Interviewer: The target is cell division protein ZapA: MKNLDITIMGRDFRIACPEQEEASLMMAVDLLDGRIESIKRDGKVVGADRIAIMAALNIAHEMLSMKMSGTDVGMTEFRQRLLHMQEVIDQAMLEQNRLF

The starting antibody Fv is: VH: QVQLQQSDAELVKPGASVKISCKASGYDFTSRKMHWAKQKPEQGLEWIGYIDPKKGTTKYNEKFKGKATLTADKSSSTAYMQLNSLTSEDSAVYFCKRPLLYHWGQGTTLTVSS VL: DIQMTQSPASLSVSVGETVTITCRASENIKNLLAWYQQKQGKSPQLLVYAASNLADGVPSRFSGSGSGTQYSLKINSLQSEDFGSYYCQHLLSTPLTFGGGTRLEIK

Predicted structure:
Amino acid sequence: MKNLDITIMGRDFRIACPEQEEASLMMAVDLLDGRIESIKRDGKVVGADRIAIMAALNIAHEMLSMKMSGTDVGMTEFRQRLLHMQEVIDQAMLEQNRLF
Amino acid sequence: QVQLQQSDAELVKPGASVKISCKASGYDFTSRKMHWAKQKPEQGLEWIGYIDPKKGTTKYNEKFKGKATLTADKSSSTAYMQLNSLTSEDSAVYFCKRPLLYHWGQGTTLTVSS
Amino acid sequence: DIQMTQSPASLSVSVGETVTITCRASENIKNLLAWYQQKQGKSPQLLVYAASNLADGVPSRFSGSGSGTQYSLKINSLQSEDFGSYYCQHLLSTPLTFGGGTRLEIK
């Protein structure tokens, strides 16, 4: 087990992980950073908490899309759930824009 | 946006030292390690090492121990690589880079010429 | 140290063809592999991370695959803007070594 010190959105975290998992964990941190930067650059979402939630949802959406690409059986139900999640995000983004 | 701006090209004599800079902007400089790589013309890339700007700790490729020294200045958000005892084998383009999803610095060309 | 053996060292192909570049690691790198494209005179740009994930903005004609010690980058329907050099890099442990590179020449 190894303790990793990381910083995300200006906040420090200490995460314990097996040594063999360090590289993949740091790759996940980079992925999260990239999504956070993209959301900030768009300027449509305000507030650190909302930006973090949007980044997490984007990553989860991508992960689920890749997992489902290999099966036809669950594709329709999975796609319907993703479309619903996109609608919820889009509605939140629309309401945030009204405030500005 | 994340940007890594490296210092200008250098023309130096054998035996001298040079210090290449990499100024970071658009993110918290101390939040991630800064990596360095070497590329000779028509050759591949070689990983030199990294520095953790928060702790000041470094890790080097054994091939570059004694040749390269990595430092960082938190107040200016700038990473540095010093190359010592220069020879023609050190003539190359040197890049700084954050991990994985980010762009590399634009590169600094070093020419060691007698 | 983990050695990365990349092949071929160079290719000369026509626009529209399909190209496969391979990297073999001297030990299991657990899909912690990146592919980069470098145009002449430019910095490398990330194409693929974690062996199979396309970086943002990378055309879908690029794909990465593989596991364990064997990895591939495939370019379908090659375009003229795809010429340049390609490198793999493992990200499992230091030193984070690169493959020897593949120079892709169009024509």
């Amino acid at each position: 087990m190894k303790n990793l010190d990381i910083t995300i959105m200006g906040r420090d975290f200490r995460i314990a992980c097996p040594e063999q998992e360090e590289a993949s964990l740091m790759m996940a941190v980079d992925l999260l950073d990239g999504r956070i930067e993209s959301i900030k650059r768009d300027g449509k979402v305000v507030g650190a908490d909302r930006i973090a939630i949007m980044a997490a949802l984007n990553i989860a959406h991508e992960m689920l899309s890749m997992k489902m690409s290999g099966t036809d059986v669950g594709m329709t139900e999975f796609r319907q759930r993703l479309l619903h999640m996109q609608e919820v995000i889009d509605q939140a983004m629309l309401e945030q824009n009204r405030l500005f | 946006q994340v940007q890594l701006q490296q210092s200008d090209a250098e023309l130096v004599k054998p035996g001298a030292s040079v210090k290449i800079s990499c100024k970071a902007s658009g993110y918290d400089f101390t939040s991630r390690k800064m990596h360095w790589a070497k590329q000779k013309p028509e050759q591949g890339l070689e990983w030199i090492g990294y520095i953790d700007p928060k702790k000041g700790t470094t890790k080097y490729n054994e091939k570059f121990k004694g040749k390269a020294t990595l430092t960082a200045d938190k107040s200016s958000s700038t990473a540095y690589m010093q190359l010592n005892s220069l020879t023609s084998e050190d003539s190359a383009v040197y890049f700084c880079k954050r991990p994985l999803l980010y762009h590399w610095g634009q590169g600094t060309t070093l020419t060691v010429s007698s | 140290d983990i050695q990365m053996t990349q092949s071929p060292a160079s290719l000369s192909v026509s626009v529209g063809e399909t190209v496969t570049i391979t990297c073999r690691a001297s030990e299991n790198i657990k899909n912690l592999l990146a592919w980069y494209q470098q145009k002449q005179g430019k910095s490398p740009q990330l194409l693929v991370y974690a062996a199979s994930n396309l970086a943002d903005g990378v055309p879908s004609r690029f794909s990465g695959s593989g596991s364990g010690t064997q990895y591939s980058l495939k370019i379908n329907s090659l375009q003229s803007e795809d010429f340049g050099s390609y490198y793999c890099q493992h990200l499992l442990s230091t030193p984070l070594t690169f493959g020897g590179g593949t120079r892709l020449e169009i024509k």

Where do they meet?

Designer: Mainly along a ZapA helix, from Q20 to R41, and at neighbouring strands bearing D5, T7 and D12. Antibody residues are labelled heavy or light, all others are ZapA's, and numbering is sequential along each chain. Every structure and every gain, loss or tie is computed rather than measured.

Interviewer: The first step is L to D at heavy position 101, where leucine rests against D30 and L31. Would the variant lose grip?

Designer: Yes, its predicted grip loosens, so the starting design remains our baseline. No reliable pose emerges. A carboxylate beside D30 probably brings repulsion while sacrificing hydrophobic contact.

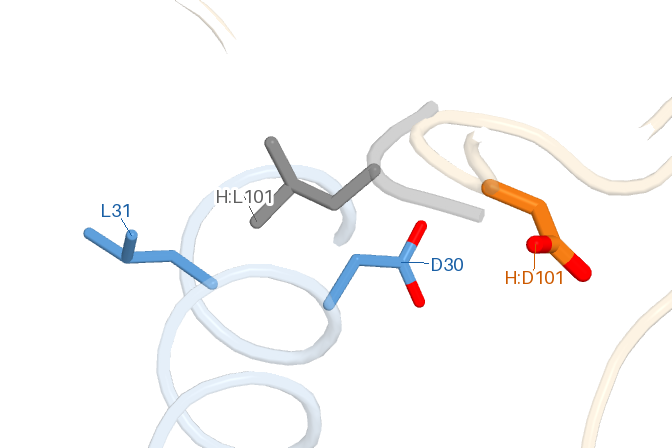
Heavy L to D at position 101, with the old side chain gray, the new one orange, and target D30 and L31 blue. Dashes in these pictures mark polar contacts in a single prediction; the text goes by what most predictions agree on, which may be fewer bonds.

Interviewer: Next come L to M at heavy position 100 and Y to V at light position 49. The leucine touches M27 and D30, the tyrosine L31. Will ZapA be bound less tightly?

Designer: No, more tightly in the model, and both carry forward. Methionine touches D30, valine meets M27, and light A50, N53 and L54 gain contacts. Removing the ring may let the light chain settle closer, though neither substitution is isolated.

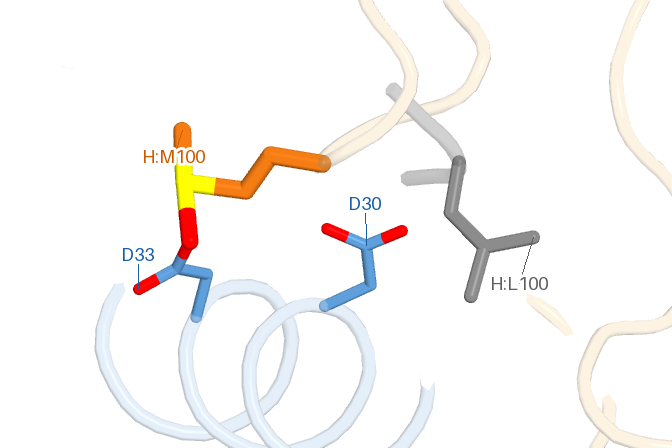
Heavy L to M at position 100, superimposed near target D30 and D33.

Interviewer: Now R to K at heavy position 32 and D to M at light position 56. The arginine bonds to T7's backbone and D33; the aspartate touches S38 and pairs with R41. Would you anticipate weaker binding?

Designer: No, comparable binding is expected, so the baseline stays. Lysine preserves the arginine's interactions, while methionine keeps S38 but loses R41. Gains elsewhere, including heavy R98 pairing with E37, may compensate.

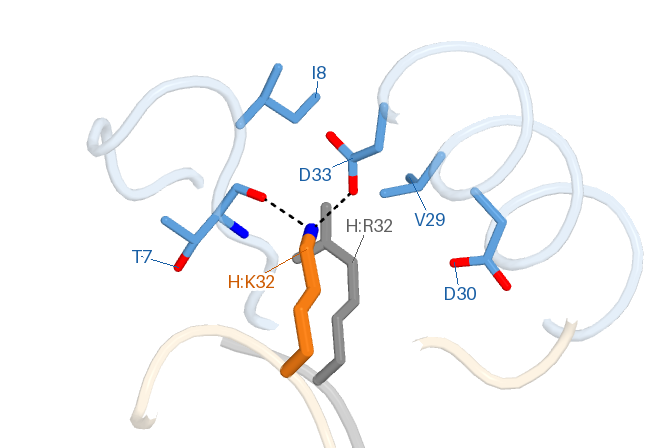
Heavy R to K at position 32, with target T7 and D33.

Interviewer: Take P to F at heavy position 99, where proline only grazes D30. Would the grip loosen?

Designer: No, it is predicted to tighten, making this the baseline. The ring lies against M26, V29 and D30, and the backbone of heavy L101 gains a hydrogen bond to D30. The benefit could come from added packing or from freeing the loop of proline's constraint.

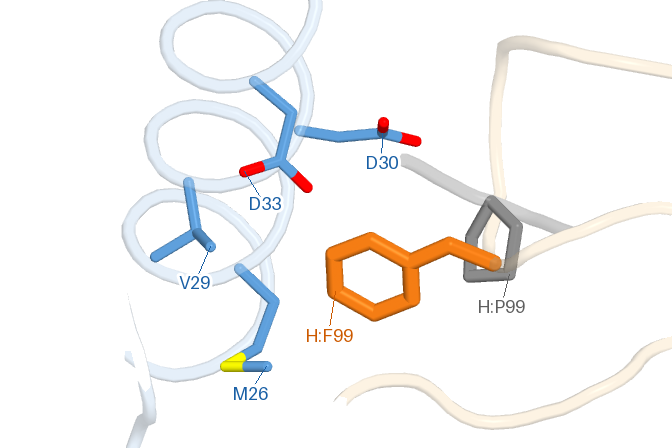
Heavy P to F at position 99, with target M26, V29 and D30.

Interviewer: Then F to G at heavy position 99 removes that ring, alongside L to I at heavy position 101, which contacts D30. Is ZapA held less tightly?

Designer: No, about equally tightly by prediction, and the baseline stands. Glycine only brushes D30, while isoleucine retains the packing and backbone bond. Perhaps losing proline matters more than gaining the ring, although the paired substitution clouds that inference.

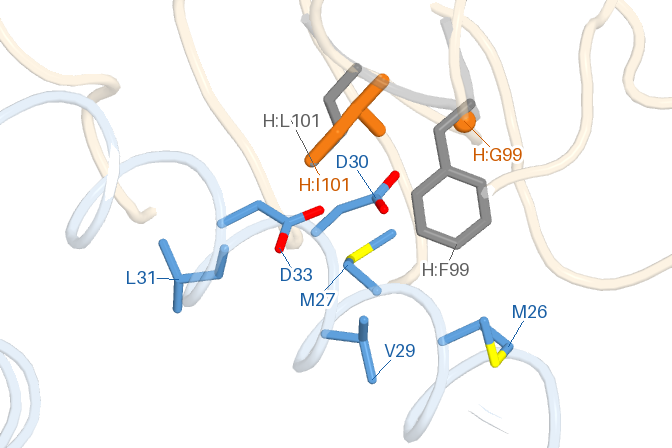
Heavy F to G at position 99 and L to I at position 101, with target M26, V29, D30 and L31.

Interviewer: Consider light K to N at position 30, V to Y at position 49 and L to I at position 92. The valine contacts M27 and L31; the lysine skims Q20 and the leucine A23. Should we expect poorer binding?

Designer: Yes, weaker binding is expected, so none is kept. Tyrosine touches L31 alone, asparagine has no lasting contact, and isoleucine still skims A23. Heavy R98, F99 and M100 lose contacts, though others appear. The bulky ring may shift the fit, but it cannot be singled out.

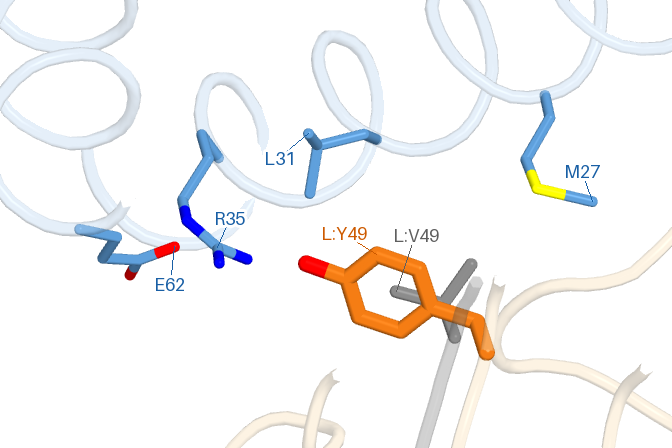
Light V to Y at position 49, with target M27 and L31.

Interviewer: What about L to S at light position 32, where leucine covers A23, S24 and M27? Would that cost grip?

Designer: Yes, the modelled grip loosens, so leucine stays. Serine reaches only M27, and heavy M100 loses that residue. A small polar side chain seems a poor cover for this patch.

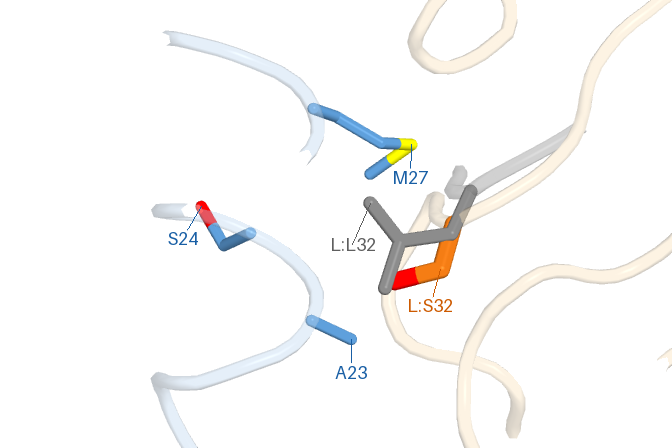
Light L to S at position 32, with target A23, S24 and M27.

Interviewer: Suppose that same substitution accompanies R to H at heavy position 32, whose arginine holds T7 and D33. Will ZapA be bound less tightly?

Designer: Yes, far less tightly in the prediction, and both are dropped. There is no trustworthy pose. The loss exceeds serine's alone, suggesting that histidine, shorter and mostly neutral, cannot replace the salt bridge to D33.

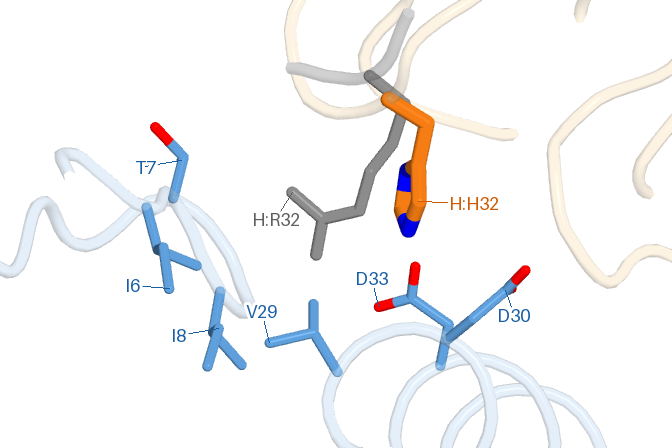
Heavy R to H at position 32, superimposed near target T7 and D33.

Interviewer: Next is V to G at light position 49, where valine touches M27 and L31. Would you anticipate weaker binding?

Designer: No, better binding is predicted, and glycine joins the baseline. It hardly reaches L31, but heavy L101 now meets M27 and L31, and light A50 meets M27. Removing the side chain apparently makes room for its neighbours.

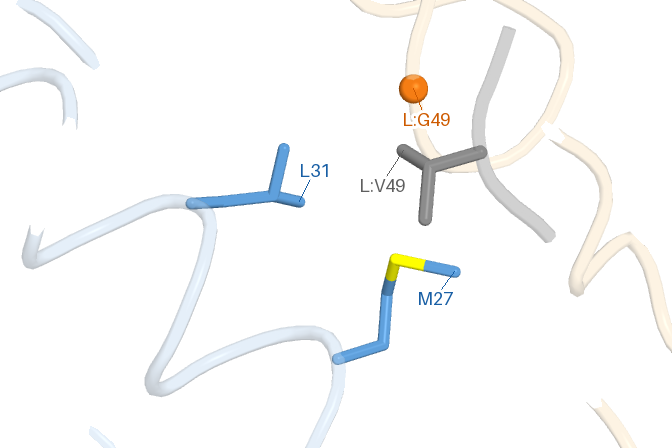
Light V to G at position 49, with target M27 and L31.

Interviewer: Now light K to I at position 30, L to F at position 32 and N to Y at position 53. The lysine grazes Q20, the leucine covers A23, S24 and M27, and the asparagine touches L31. Would the grip slacken?

Designer: Yes, the computed grip weakens greatly, and the baseline holds. No dependable pose is available to explain it. The added rings might crowd the helix, but that is conjecture.

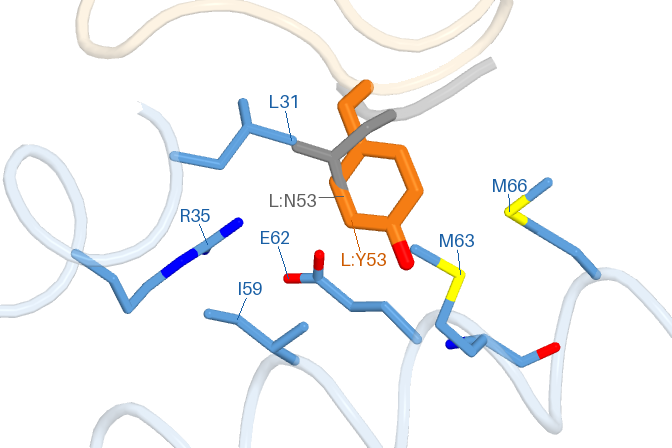
Light N to Y at position 53, with target L31, R35, E62 and M66.

Interviewer: Another step combines heavy K to Q at position 33, heavy R to K at position 98 and light L to I at position 92. The old lysine has no stable contact, the arginine pairs with D33 and E37, and the leucine brushes A23. Is ZapA held less tightly?

Designer: No, more tightly according to the model, and all three carry forward. Glutamine grazes M26, the new lysine keeps both salt bridges, and isoleucine brushes A23. Such similar contacts leave the gain unexplained.

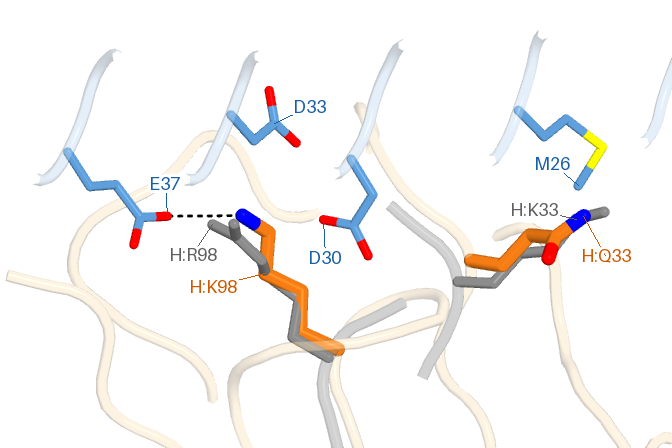
Heavy K to Q at position 33 and R to K at position 98, with target M26, D33 and E37.

Interviewer: Then Q to L at heavy position 33, beside M26, with L to P at light position 32, over A23, S24 and M27. Should we expect poorer binding?

Designer: Yes, weaker binding is expected, so neither is adopted. The new leucine makes no persistent contact, and proline misses S24. Proline may also distort its loop, though either substitution could contribute.

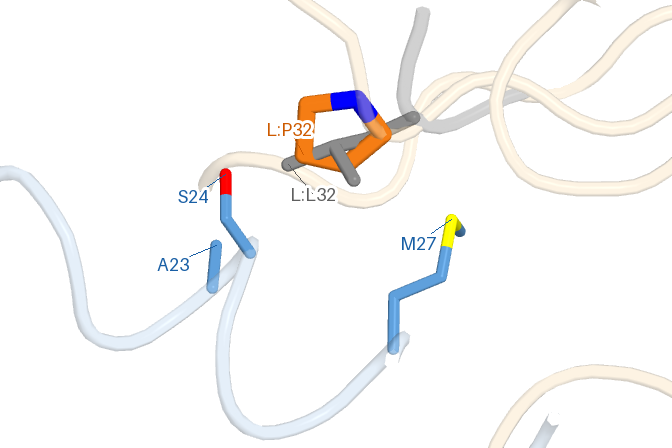
Light L to P at position 32, with target A23, S24 and M27.

Interviewer: Take L to K at heavy position 101 and L to I at light position 33. The former sits against M27, D30 and L31; the latter scarcely reaches M27. Would the variant lose grip?

Designer: Yes, its predicted grip loosens sharply, leaving the baseline unchanged. The pose is uncertain. Burying a charge beside M27 and L31 is a plausible cost, even with D30 nearby, but the light substitution may share the blame.

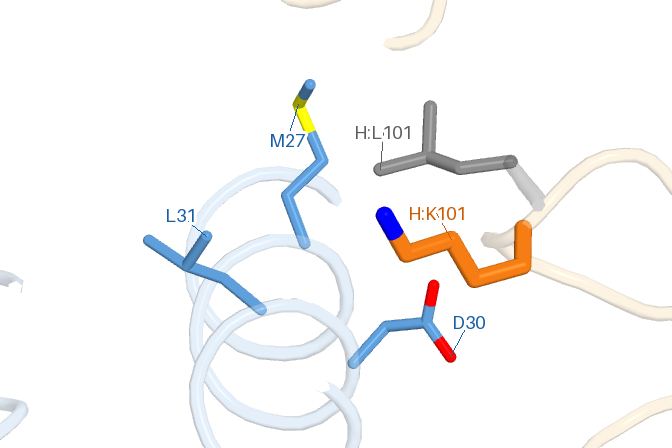
Heavy L to K at position 101, with target M27, D30 and L31.

Interviewer: How about heavy H to I at position 103, with light L to A at position 32 and L to I at position 91? The histidine hydrogen-bonds to E37, both leucines touch M27, and light L32 also covers A23 and S24. Will binding be less tight?

Designer: Yes, far less tight in the model, and all are discarded. Heavy I103 loses E37, as does heavy K98. Light A32 keeps only M27, which light I91 also retains. Weakening both ends of the helical site probably adds up.

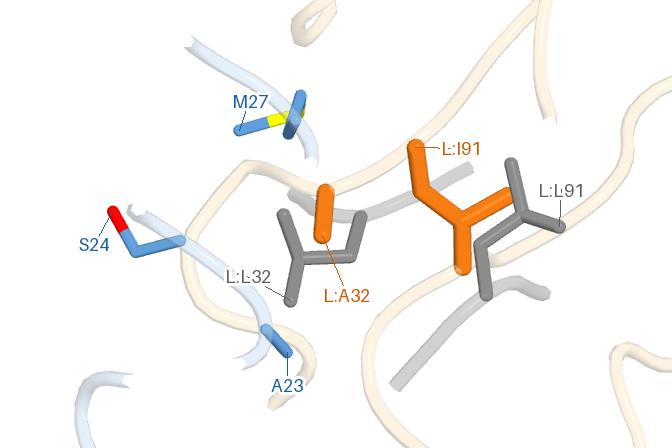
Light L to A at position 32 and L to I at position 91, with target A23, S24 and M27.

Interviewer: Consider L to F at heavy position 101, against M27, D30 and L31. Would you anticipate weaker binding?

Designer: Yes, that is the prediction, so leucine remains. Phenylalanine keeps the same partners and backbone bond, so the contacts offer no explanation. Its rigid ring may simply fit less comfortably.

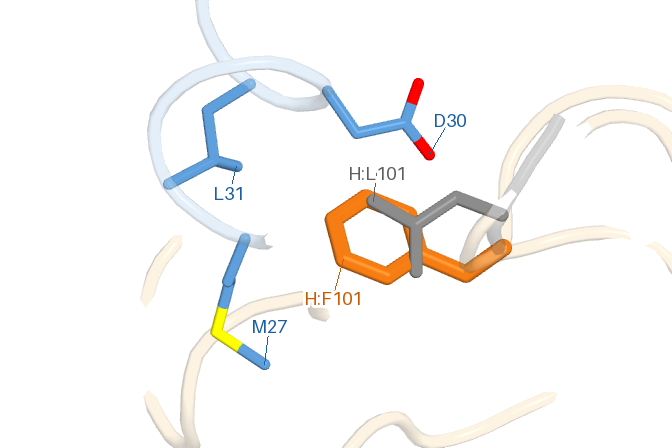
Heavy L to F at position 101, with target M27, D30 and L31.

Interviewer: And Y to D at heavy position 102, where tyrosine lies over D30 and G34? Would the grip loosen?

Designer: Yes, the computed loss is large, and tyrosine stays. Aspartate only grazes D30. It likely gives up a snug fit over G34 while adding negative charge to an acidic surface.

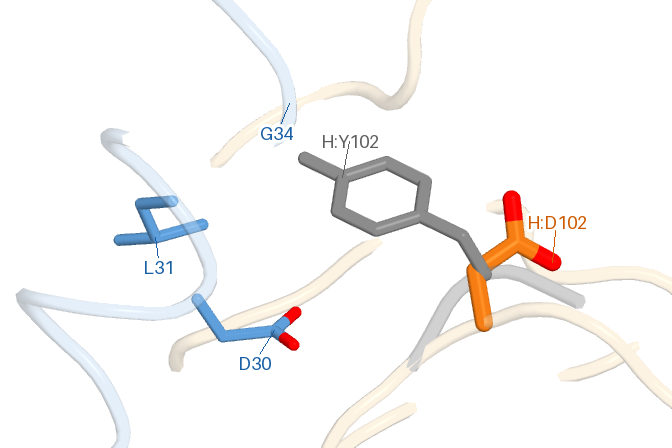
Heavy Y to D at position 102, with target D30, L31 and G34.

Interviewer: Which design comes out best?

Designer: The baseline from step eleven: VH: QVQLQQSDAELVKPGASVKISCKASGYDFTSRQMHWAKQKPEQGLEWIGYIDPKKGTTKYNEKFKGKATLTADKSSSTAYMQLNSLTSEDSAVYFCKKFMLYHWGQGTTLTVSS VL: DIQMTQSPASLSVSVGETVTITCRASENIKNLLAWYQQKQGKSPQLLVGAASNLADGVPSRFSGSGSGTQYSLKINSLQSEDFGSYYCQHLISTPLTFGGGTRLEIK

It carries heavy Q33, K98, F99 and M100, plus light G49 and I92. It is predicted to bind far better than the start, with a confidently modelled interface.

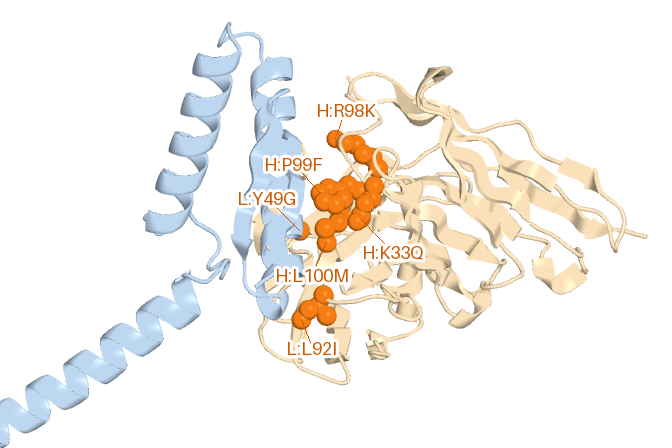
The final complex, with ZapA pale blue, the antibody pale orange, and side chains differing from the start as orange spheres.

Interviewer: What does ZapA want from a binder?

Designer: The predictions favor positive side chains at heavy 32 and 98, facing the acidic D33 and E37 patch, with heavy H103 also bonding to E37. They favor a hydrophobic stretch at heavy 99 to 101 over M26 through L31, ending in leucine, and tyrosine at heavy 102 over G34. Leucine suits light 32, while light 49 does best with glycine. They argue against proline at heavy 99, charge or an aromatic ring at heavy 101, acid at heavy 102, bulk at light 49, and shrinking light 32.